# Editing an antibody Fv against a MoaD/ThiS family protein

The target, a MoaD/ThiS family protein from an Aerophobetes bacterium: MPEVLVKFYAGLKEKIGKSEVAVKANNPKEAIDALKYKLGDNFSRWVLGKDGLIKDHYVFLVNEQIVNKENLNTKKLKEGDILHIFPPIAGG

The starting Fv: VH: QVQLVQSGAEVKKPGSSVKVSCKASGGNFSRSSISWVRQAPGQGLEWMGGIIILIGYTNYAQKFQGRVTITADESTSTAYMELSSLRSEDTAVYYCARGLRIVMGEMIFGVWGQGTMVTVSS VL: QSVLTQPPSVSGAPGQRVTISCTGGNSNIGSSFIVHWYQQLPGAAPKLLIYGNNKRASGVPDRFSGSQSGTSASLAITGLQADDEADYYCQSSDDFIEEAFFGGGTQLTVL

The predicted pose of the binder on its target:
């Protein structure tokens, strides 16, 4: 599995206590699952809803390309890719 | 290839606001990050804030939080910086600069506007 | 506290080599200390010279080079020319607070 860097933005950084975390994942959905394991409820409660799905209005970029929620499990990651996670800007 | 052209010099009174424009030509404006950097006369460069245009994400230096607003209009390929509650120490040249990447994690300012002199005096 | 310290001035004769240092504070310690360099000619906007510590921007001659070790970075200019007389700024960023920081600038005089 490729190693990727996950970067957090805005209030999400403060809530997690880190600006970035490295994970191994084949796609952004797997990266989110790895973050849930590594960071626990601090990550899960801010990013995931009660249904276990990503909360509304989160924005994901792989390098410089937006990845829609429906494509998180199909977008392929490569070694050294950067997954950017932006929390809701209006709710920020 | 990418060029940034800024609005003309302004003279303002203390307590007022100024809005400086930065029009981009060439490149893809929507896939840009734009930052604003100022330089008081005889002084160094000071980053004020920036915007990731594609997603409307803004961030401001703590010093300017509450006084600065950065916006972009994709239809005109123009970014704006508005600074309110002006003081004499806000007298400076204000530059817009385009980042090499669309995200602000690597703040590398590859293209600069010509600068806009803002003078705050009674 | 992200502070970048540069010498206020350096000088050199035509054809010589000069270096300009840029030293980060304690909060810049580690593998994430990345510095970019800008040239500002008199009356002009800044121009990117070096990014990512050691990569030259397009059109920048190879007599300009950058290096980094620990919390310190250096811009080297070889074959010094009169047109190199300018102010030089280093710049870094802090990903947690999402701010860019410039050094105080270094005035290069060519004697």
């Amino acid at each position: 599995m490729p190693e990727v860097l996950v970067k957090f933005y805005a209030g999400l950084k403060e809530k997690i206590g880190k600006s970035e975390v490295a994970v191994k994942a084949n796609n952004p959905k797997e990266a989110i699952d790895a973050l849930k394991y590594k960071l626990g409820d601090n990550f899960s409660r801010w990013v995931l809803g009660k249904d276990g799905l990503i909360k509304d209005h989160y924005v994901f970029l792989v390098n410089e390309q937006i990845v829609n929620k429906e494509n998180l499990n199909t977008k392929k990651l490569k070694e050294g890719d950067i997954l950017h996670i932006f929390p809701p800007i209006a709710g920020g | 290839q990418v060029q940034l052209v800024q609005s003309g010099a302004e003279v303002k009174k203390p307590g007022s606001s100024v809005k400086v424009s930065c029009k981009a030509s060439g490149g893809n404006f929507s896939r840009s990050s734009i930052s604003w950097v100022r330089q008081a006369p005889g002084q160094g460069l000071e980053w004020m804030g920036g915007i990731i245009i594609l997603i409307g994400y803004t961030n401001y230096a703590q010093k300017f939080q509450g006084r600065v607003t950065i916006t972009a209009d994709e239809s005109t390929s123009t970014a704006y910086m508005e600074l309110s509650s002006l003081r004499s120490e806000d007298t400076a040249v204000y530059y817009c600069a385009r980042g090499l990447r669309i995200v602000m994690g690597e703040m590398i300012f590859g293209v600069w506007g010509q600068g806009t002199m803002v003078t705050v005096s009674s | 506290q992200s502070v970048l310290t540069q010498p206020p001035s350096v000088s050199g004769a035509p054809g010589q080599r000069v270096t300009i240092s840029c030293t980060g504070g304690n909060s810049n310690i580690g593998s994430s200390f990345i510095v970019h360099w800008y040239q500002q000619l008199p009356g002009a906007a800044p121009k990117l010279l070096i990014y990512g510590n050691n990569k030259r921007a397009s059109g920048v001659p190879d007599r300009f080079s950058g290096s980094q070790s620990g919390t310190s970075a250096s811009l080297a200019i070889t074959g010094l020319q009169a047109d190199d007389e300018a102010d030089y700024y280093c710049q870094s960023s802090d990903d947690f607070i999402e701010e860019a920081f410039f050094g105080g600038g270094t005035q290069l005089t060519v004697l």

HC and LC mark the antibody's heavy and light chains, each numbered sequentially. At the start, CDR-H2 covers target Ile66 and Phe86, CDR-H3 lies against target Glu64 and His84, and CDR-L3 meets a target helix at Lys13 and Glu14.

All structures and binding changes here are computed predictions, not observations. Each mutant is made from, and compared with, the incumbent, the best design so far.

## LC Phe96→Leu

Is LC Phe96→Leu a predicted upgrade or downgrade for binding? A downgrade.

This CDR-L3 ring rests against target Lys13 and Glu14, and its backbone hydrogen-bonds to Lys13. Leucine may cover that helix less well, but the mutant cannot be placed reliably.

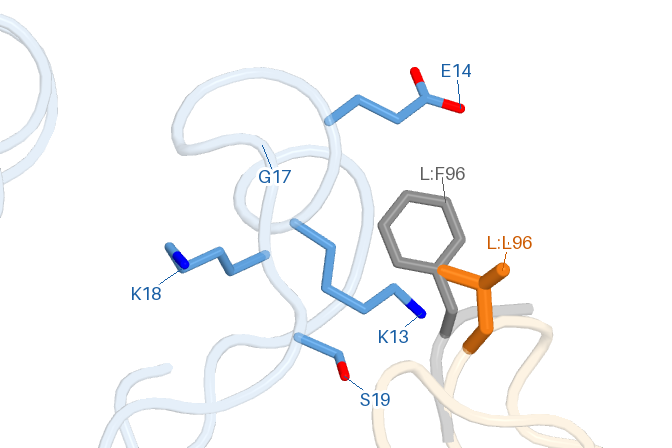
LC Phe96→Leu (old side chain gray, new orange) beside target Lys13 and Glu14 (blue). Dashes in these pictures mark polar contacts in a single prediction; the description keeps to bonds found in a majority of the models.

## HC Tyr57→Val + LC Glu98→Tyr

Evaluate this pair: is the modelled binding better, worse or equivalent? Far worse.

Both original residues hydrogen-bond to the target's Ala10 backbone. HC Tyr57, in CDR-H2, also contacts target Tyr9, Phe86 and Ile89, while LC Glu98 forms a salt bridge with target Lys13. The new pose is uncertain, but losing both ring and charge probably hurts.

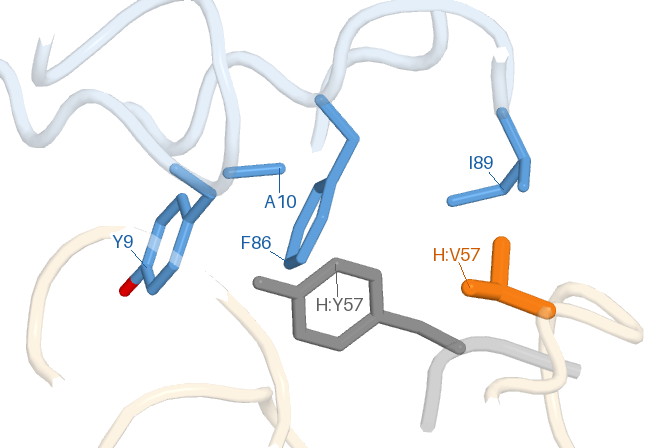
HC Tyr57→Val with target Tyr9, Ala10, Phe86 and Ile89.

## HC Ile102→Leu + LC Phe96→Asp

Is this mutant expected to bind better than the incumbent, worse or the same? Worse.

HC Ile102, in CDR-H3, leans on target Glu64. Leucine keeps its size, whereas LC Asp96 trades a ring for a small acid. The latter seems the likelier cause, though no dependable pose confirms it.

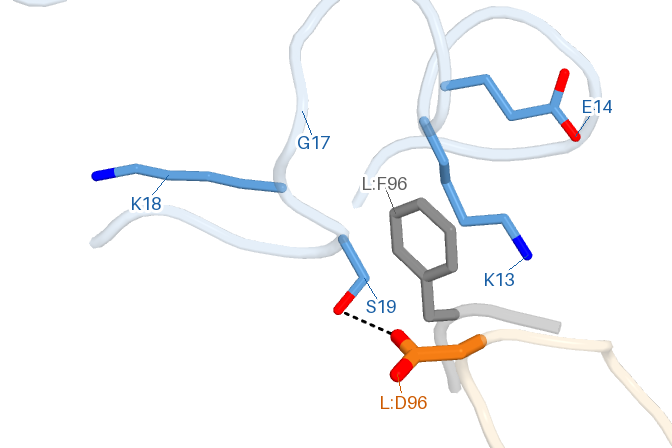
LC Phe96→Asp beside target Lys13 and Glu14.

## HC Leu54→Phe + LC Phe96→Leu + LC Ile97→Thr

Is this triple mutant a predicted upgrade or downgrade? A downgrade.

HC Leu54 contacts target Ile66, and LC Ile97 only grazes target Lys13. The new contacts are unresolved, and LC Phe96→Leu, unfavorable alone, could explain the result.

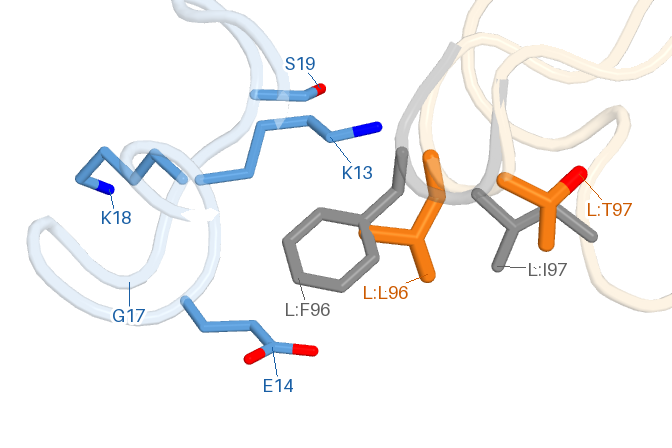
LC Phe96→Leu + LC Ile97→Thr near target Lys13 and Glu14.

## HC Met107→Ser + LC Phe96→Asp

Evaluate these edits: a better, worse or equivalent predicted binder? A worse one.

HC Met107 has no lasting target contact, so suspicion again falls on the missing LC ring. The mutant's placement is too uncertain to check.

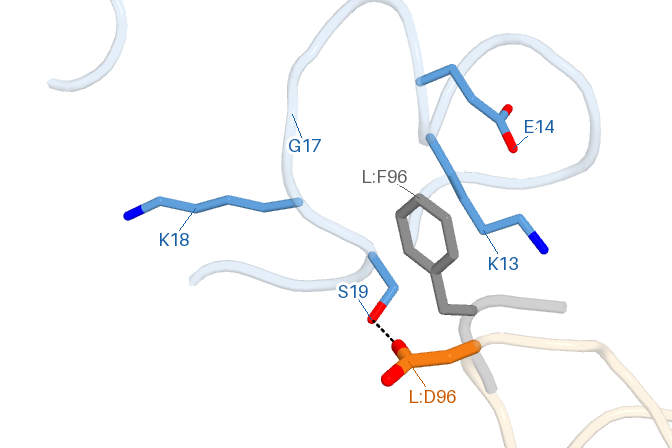
LC Phe96→Asp with target Lys13, Glu14 and Ser19.

## HC Leu54→Ser + HC Ile55→Met

Does this pair make computed binding better, worse or the same? Far worse.

Both original CDR-H2 residues cover target Ile66, and HC Ile55 also meets target Phe86. A small polar serine and a flexible methionine may fit this hydrophobic patch poorly, although no trustworthy pose emerges.

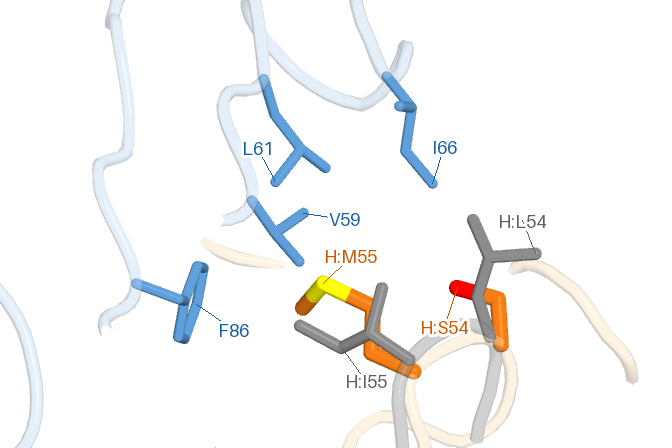
HC Leu54→Ser + HC Ile55→Met near target Ile66 and Phe86.

## HC Arg31→Tyr + HC Ile55→Trp + HC Tyr57→Phe

For predicted binding, is this mutant an upgrade or a downgrade? A large downgrade.

HC Arg31, in CDR-H1, hydrogen-bonds to the target's Glu64 backbone. Replacing it, enlarging HC 55 and removing the HC 57 hydroxyl could each contribute. The unsettled structure cannot separate them.

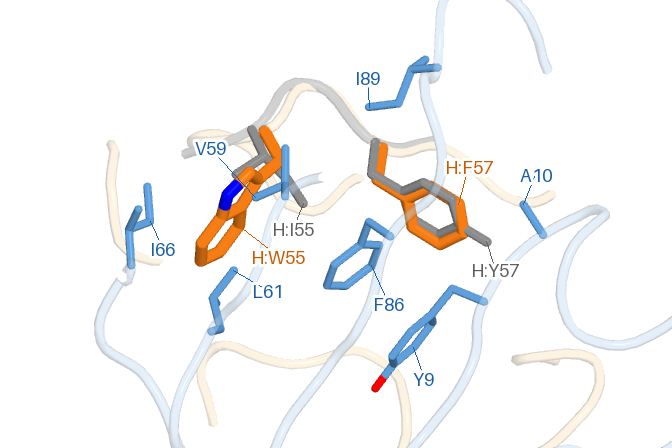
HC Ile55→Trp + HC Tyr57→Phe, overlaid on the incumbent's pose, with target Ala10, Ile66 and Phe86.

## HC Ile55→Tyr + LC Phe96→Gln

Evaluate this pair: better, worse or equivalent in modelled binding? Far worse.

Tyrosine may crowd the place where HC Ile55 meets target Ile66 and Phe86, while glutamine removes the ring from the target helix. Neither new side chain can be located with confidence.

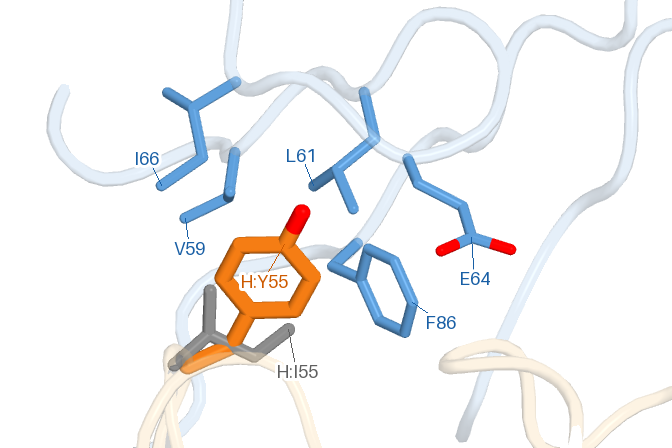
HC Ile55→Tyr, overlaid on the incumbent's pose, with target Ile66 and Phe86.

## HC Gly105→Val

Is HC Gly105→Val predicted to bind better, worse or the same? Better, and it becomes the incumbent.

This CDR-H3 glycine only brushes target Lys7 and Tyr9. Valine supplies a side chain that packs against Lys7, and HC Ile55 gains contact with target Leu61. The added nonpolar contact plausibly explains the gain.

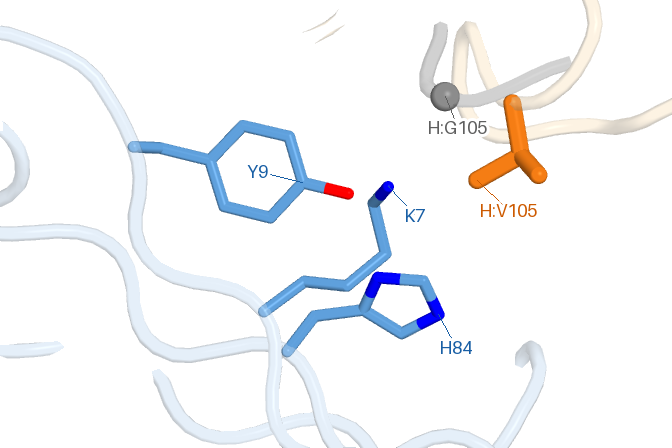
HC Gly105→Val with target Lys7, Tyr9 and His84.

## HC Arg101→Ser + LC Phe96→Leu + LC Glu98→Gln

Is this combination a computed upgrade or downgrade? A downgrade.

HC Arg101 scarcely reaches target Glu64, whereas LC Phe96 now spans target Lys13, Glu14, Lys18 and Ser19. Neutral LC Gln98 cannot keep the salt bridge to Lys13. The LC edits look responsible, though the pose is unreliable.

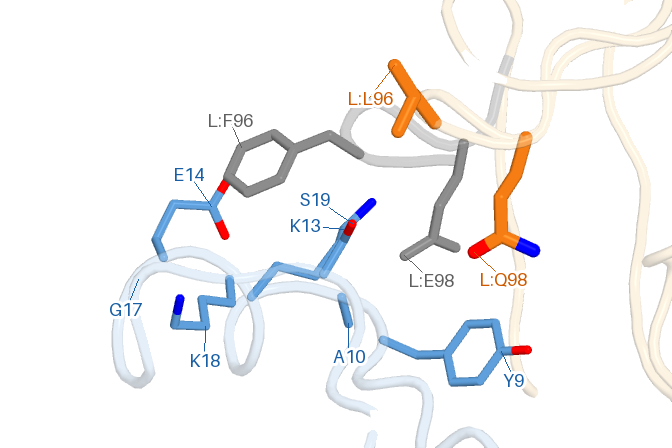
LC Phe96→Leu + LC Glu98→Gln near target Ala10, Lys13 and Glu14.

## HC Ile102→Tyr

Evaluate HC Ile102→Tyr: a better, worse or equivalent predicted binder? A worse one.

Tyrosine still touches target Glu64, but the backbone hydrogen bond to it disappears. The bulky ring may nudge CDR-H3 out of position.

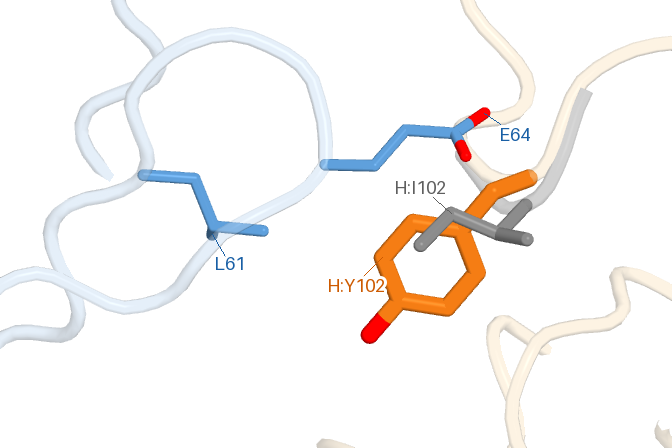
HC Ile102→Tyr beside target Leu61 and Glu64.

## HC Leu54→Ile + HC Ile102→Met + HC Glu106→Trp

Is this mutant's expected binding better, worse or the same? Better, so all three edits carry forward.

HC Met102 keeps both the packing and the backbone bond with target Glu64. HC Val103 and HC Met104 add backbone bonds to Glu64, and Met104 meets target Asn63. Meanwhile, HC Ile54 barely reaches target Ile66, HC Ile55 loses target Leu61, and HC 106 has no stable contact before or after. A better-seated CDR-H3 seems to outweigh the losses, but no single edit can claim the credit.

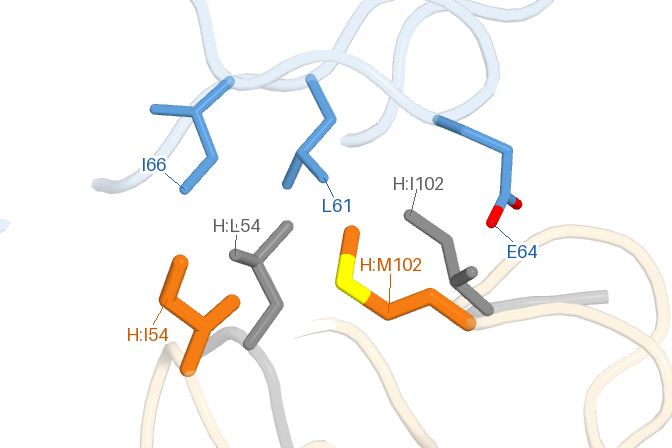
HC Leu54→Ile + HC Ile102→Met with target Leu61, Glu64 and Ile66.

## HC Asn28→Ser + HC Met102→Leu + LC Phe96→Leu

Are these edits a predicted upgrade or downgrade? A large downgrade.

HC 28 stays out of steady contact, and HC Leu102 preserves the hold on target Glu64. LC Leu96 keeps its backbone bond but loses the ring's packing on target Lys13, Glu14 and Ser19. HC Tyr57 also loses its bond to target Ala10, and HC Met104 its contact with target Ile82, suggesting a wider disturbance.

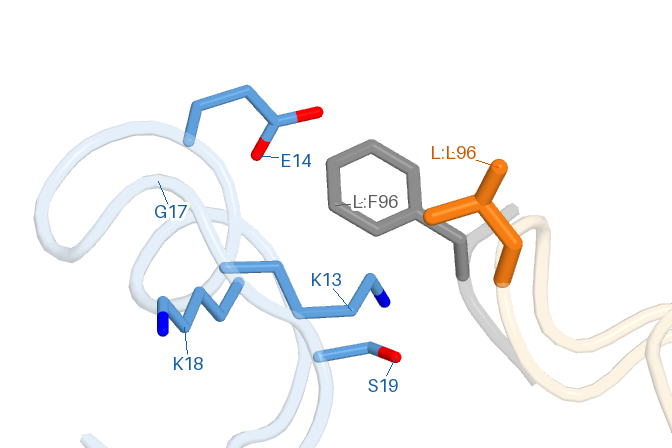
LC Phe96→Leu with target Lys13, Glu14 and Ser19.

## HC Arg101→Ser + HC Val105→Gly

Evaluate this pair: is computed binding better, worse or equivalent? Better, making it the incumbent.

Where arginine only skims target Glu64, HC Ser101 packs against it and forms a hydrogen bond, so a short polar group apparently fits well. HC Val105 has by now lost steady target contact, and the restored glycine grazes Glu64. Either edit may contribute.

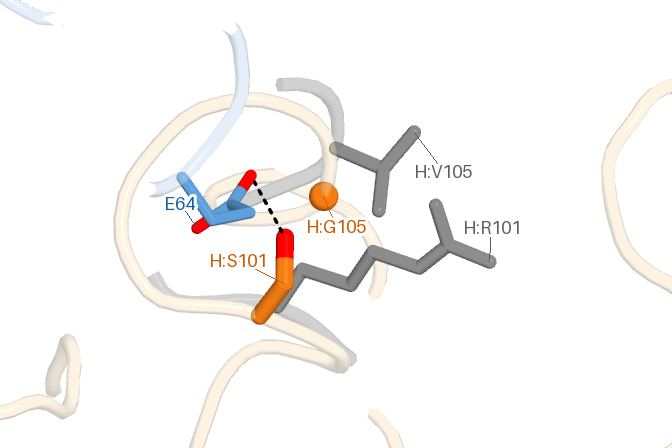
HC Arg101→Ser + HC Val105→Gly around target Glu64.

## HC Tyr57→Val + LC Glu98→Asp

Is this mutant predicted to bind better, worse or the same? Far worse.

HC Val57 keeps target Phe86 but loses Ala10 and Ile89. LC Asp98 retains the salt bridge with target Lys13, but loses its packing there and its bond to Ala10. Both replacements seem too short. LC Asp95 gains a backbone bond to Lys13 and escapes the like charge of target Glu20, evidently without compensating.

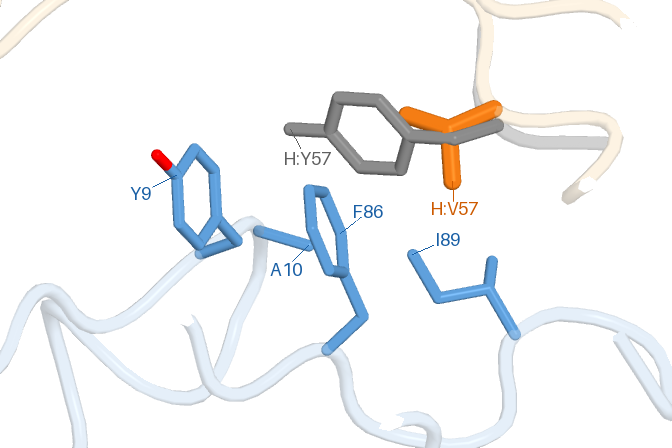
HC Tyr57→Val with target Ala10, Phe86 and Ile89.

## HC Tyr57→Met

Is HC Tyr57→Met a modelled upgrade or downgrade? A downgrade.

Methionine keeps target Phe86 and Ile89 and adds Tyr9, but both HC 57 and LC Glu98 lose their hydrogen bonds to target Ala10. Hydrophobic packing alone appears unable to replace tyrosine.

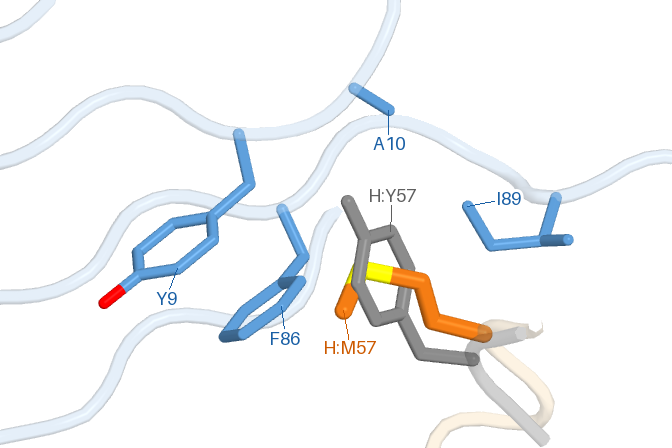
HC Tyr57→Met with target Tyr9, Ala10, Phe86 and Ile89.

## HC Ile55→Phe

Evaluate HC Ile55→Phe: a better, worse or equivalent predicted binder? A worse one.

Phenylalanine keeps isoleucine's contacts with target Val59 and Phe86 and adds Leu61. These contacts do not explain the decline.

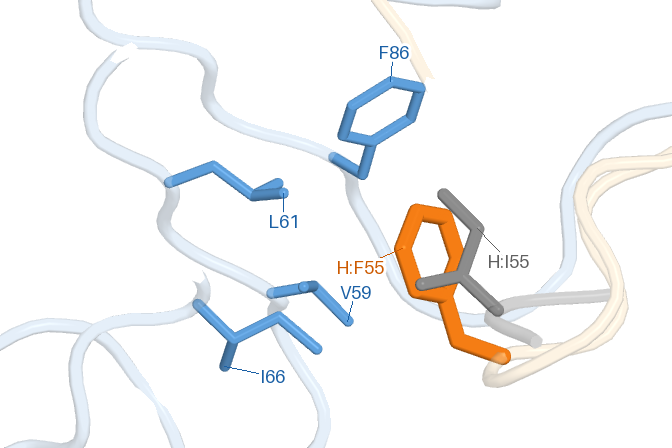
HC Ile55→Phe with target Val59, Leu61 and Phe86.

## The resulting design

The overall best carries HC Leu54→Ile + HC Arg101→Ser + HC Ile102→Met + HC Glu106→Trp, with HC 105 back to glycine and the LC unchanged. It is predicted to bind far better than the start, with moderate confidence in its modelled interface.

Its sequence: VH: QVQLVQSGAEVKKPGSSVKVSCKASGGNFSRSSISWVRQAPGQGLEWMGGIIIIIGYTNYAQKFQGRVTITADESTSTAYMELSSLRSEDTAVYYCARGLSMVMGWMIFGVWGQGTMVTVSS VL: QSVLTQPPSVSGAPGQRVTISCTGGNSNIGSSFIVHWYQQLPGAAPKLLIYGNNKRASGVPDRFSGSQSGTSASLAITGLQADDEADYYCQSSDDFIEEAFFGGGTQLTVL

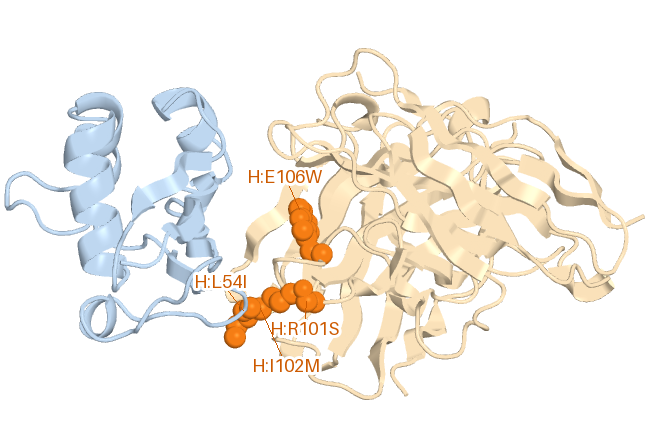
The whole complex, with the target pale blue, the Fv pale orange and side chains that differ from the start as orange spheres.

## What this target wants

The predictions favor a CDR-H3 that surrounds target Glu64 with hydrogen bonds, from a small polar HC Ser101 and the backbone of HC 102–104. Methionine suits HC 102, though it and the serine each arrive alongside other edits.

They also favor aliphatic HC Ile52 and HC Ile55 on target Phe86, and tyrosine at HC 57 for both packing and bonding to target Ala10. At the target helix, they prefer the ring of LC Phe96 and the reach and charge of LC Glu98.

They argue against aromatic bulk at HC 55 or HC 102, replacing HC Tyr57 or LC Phe96, and, on evidence from combined edits only, shortening or neutralizing LC Glu98.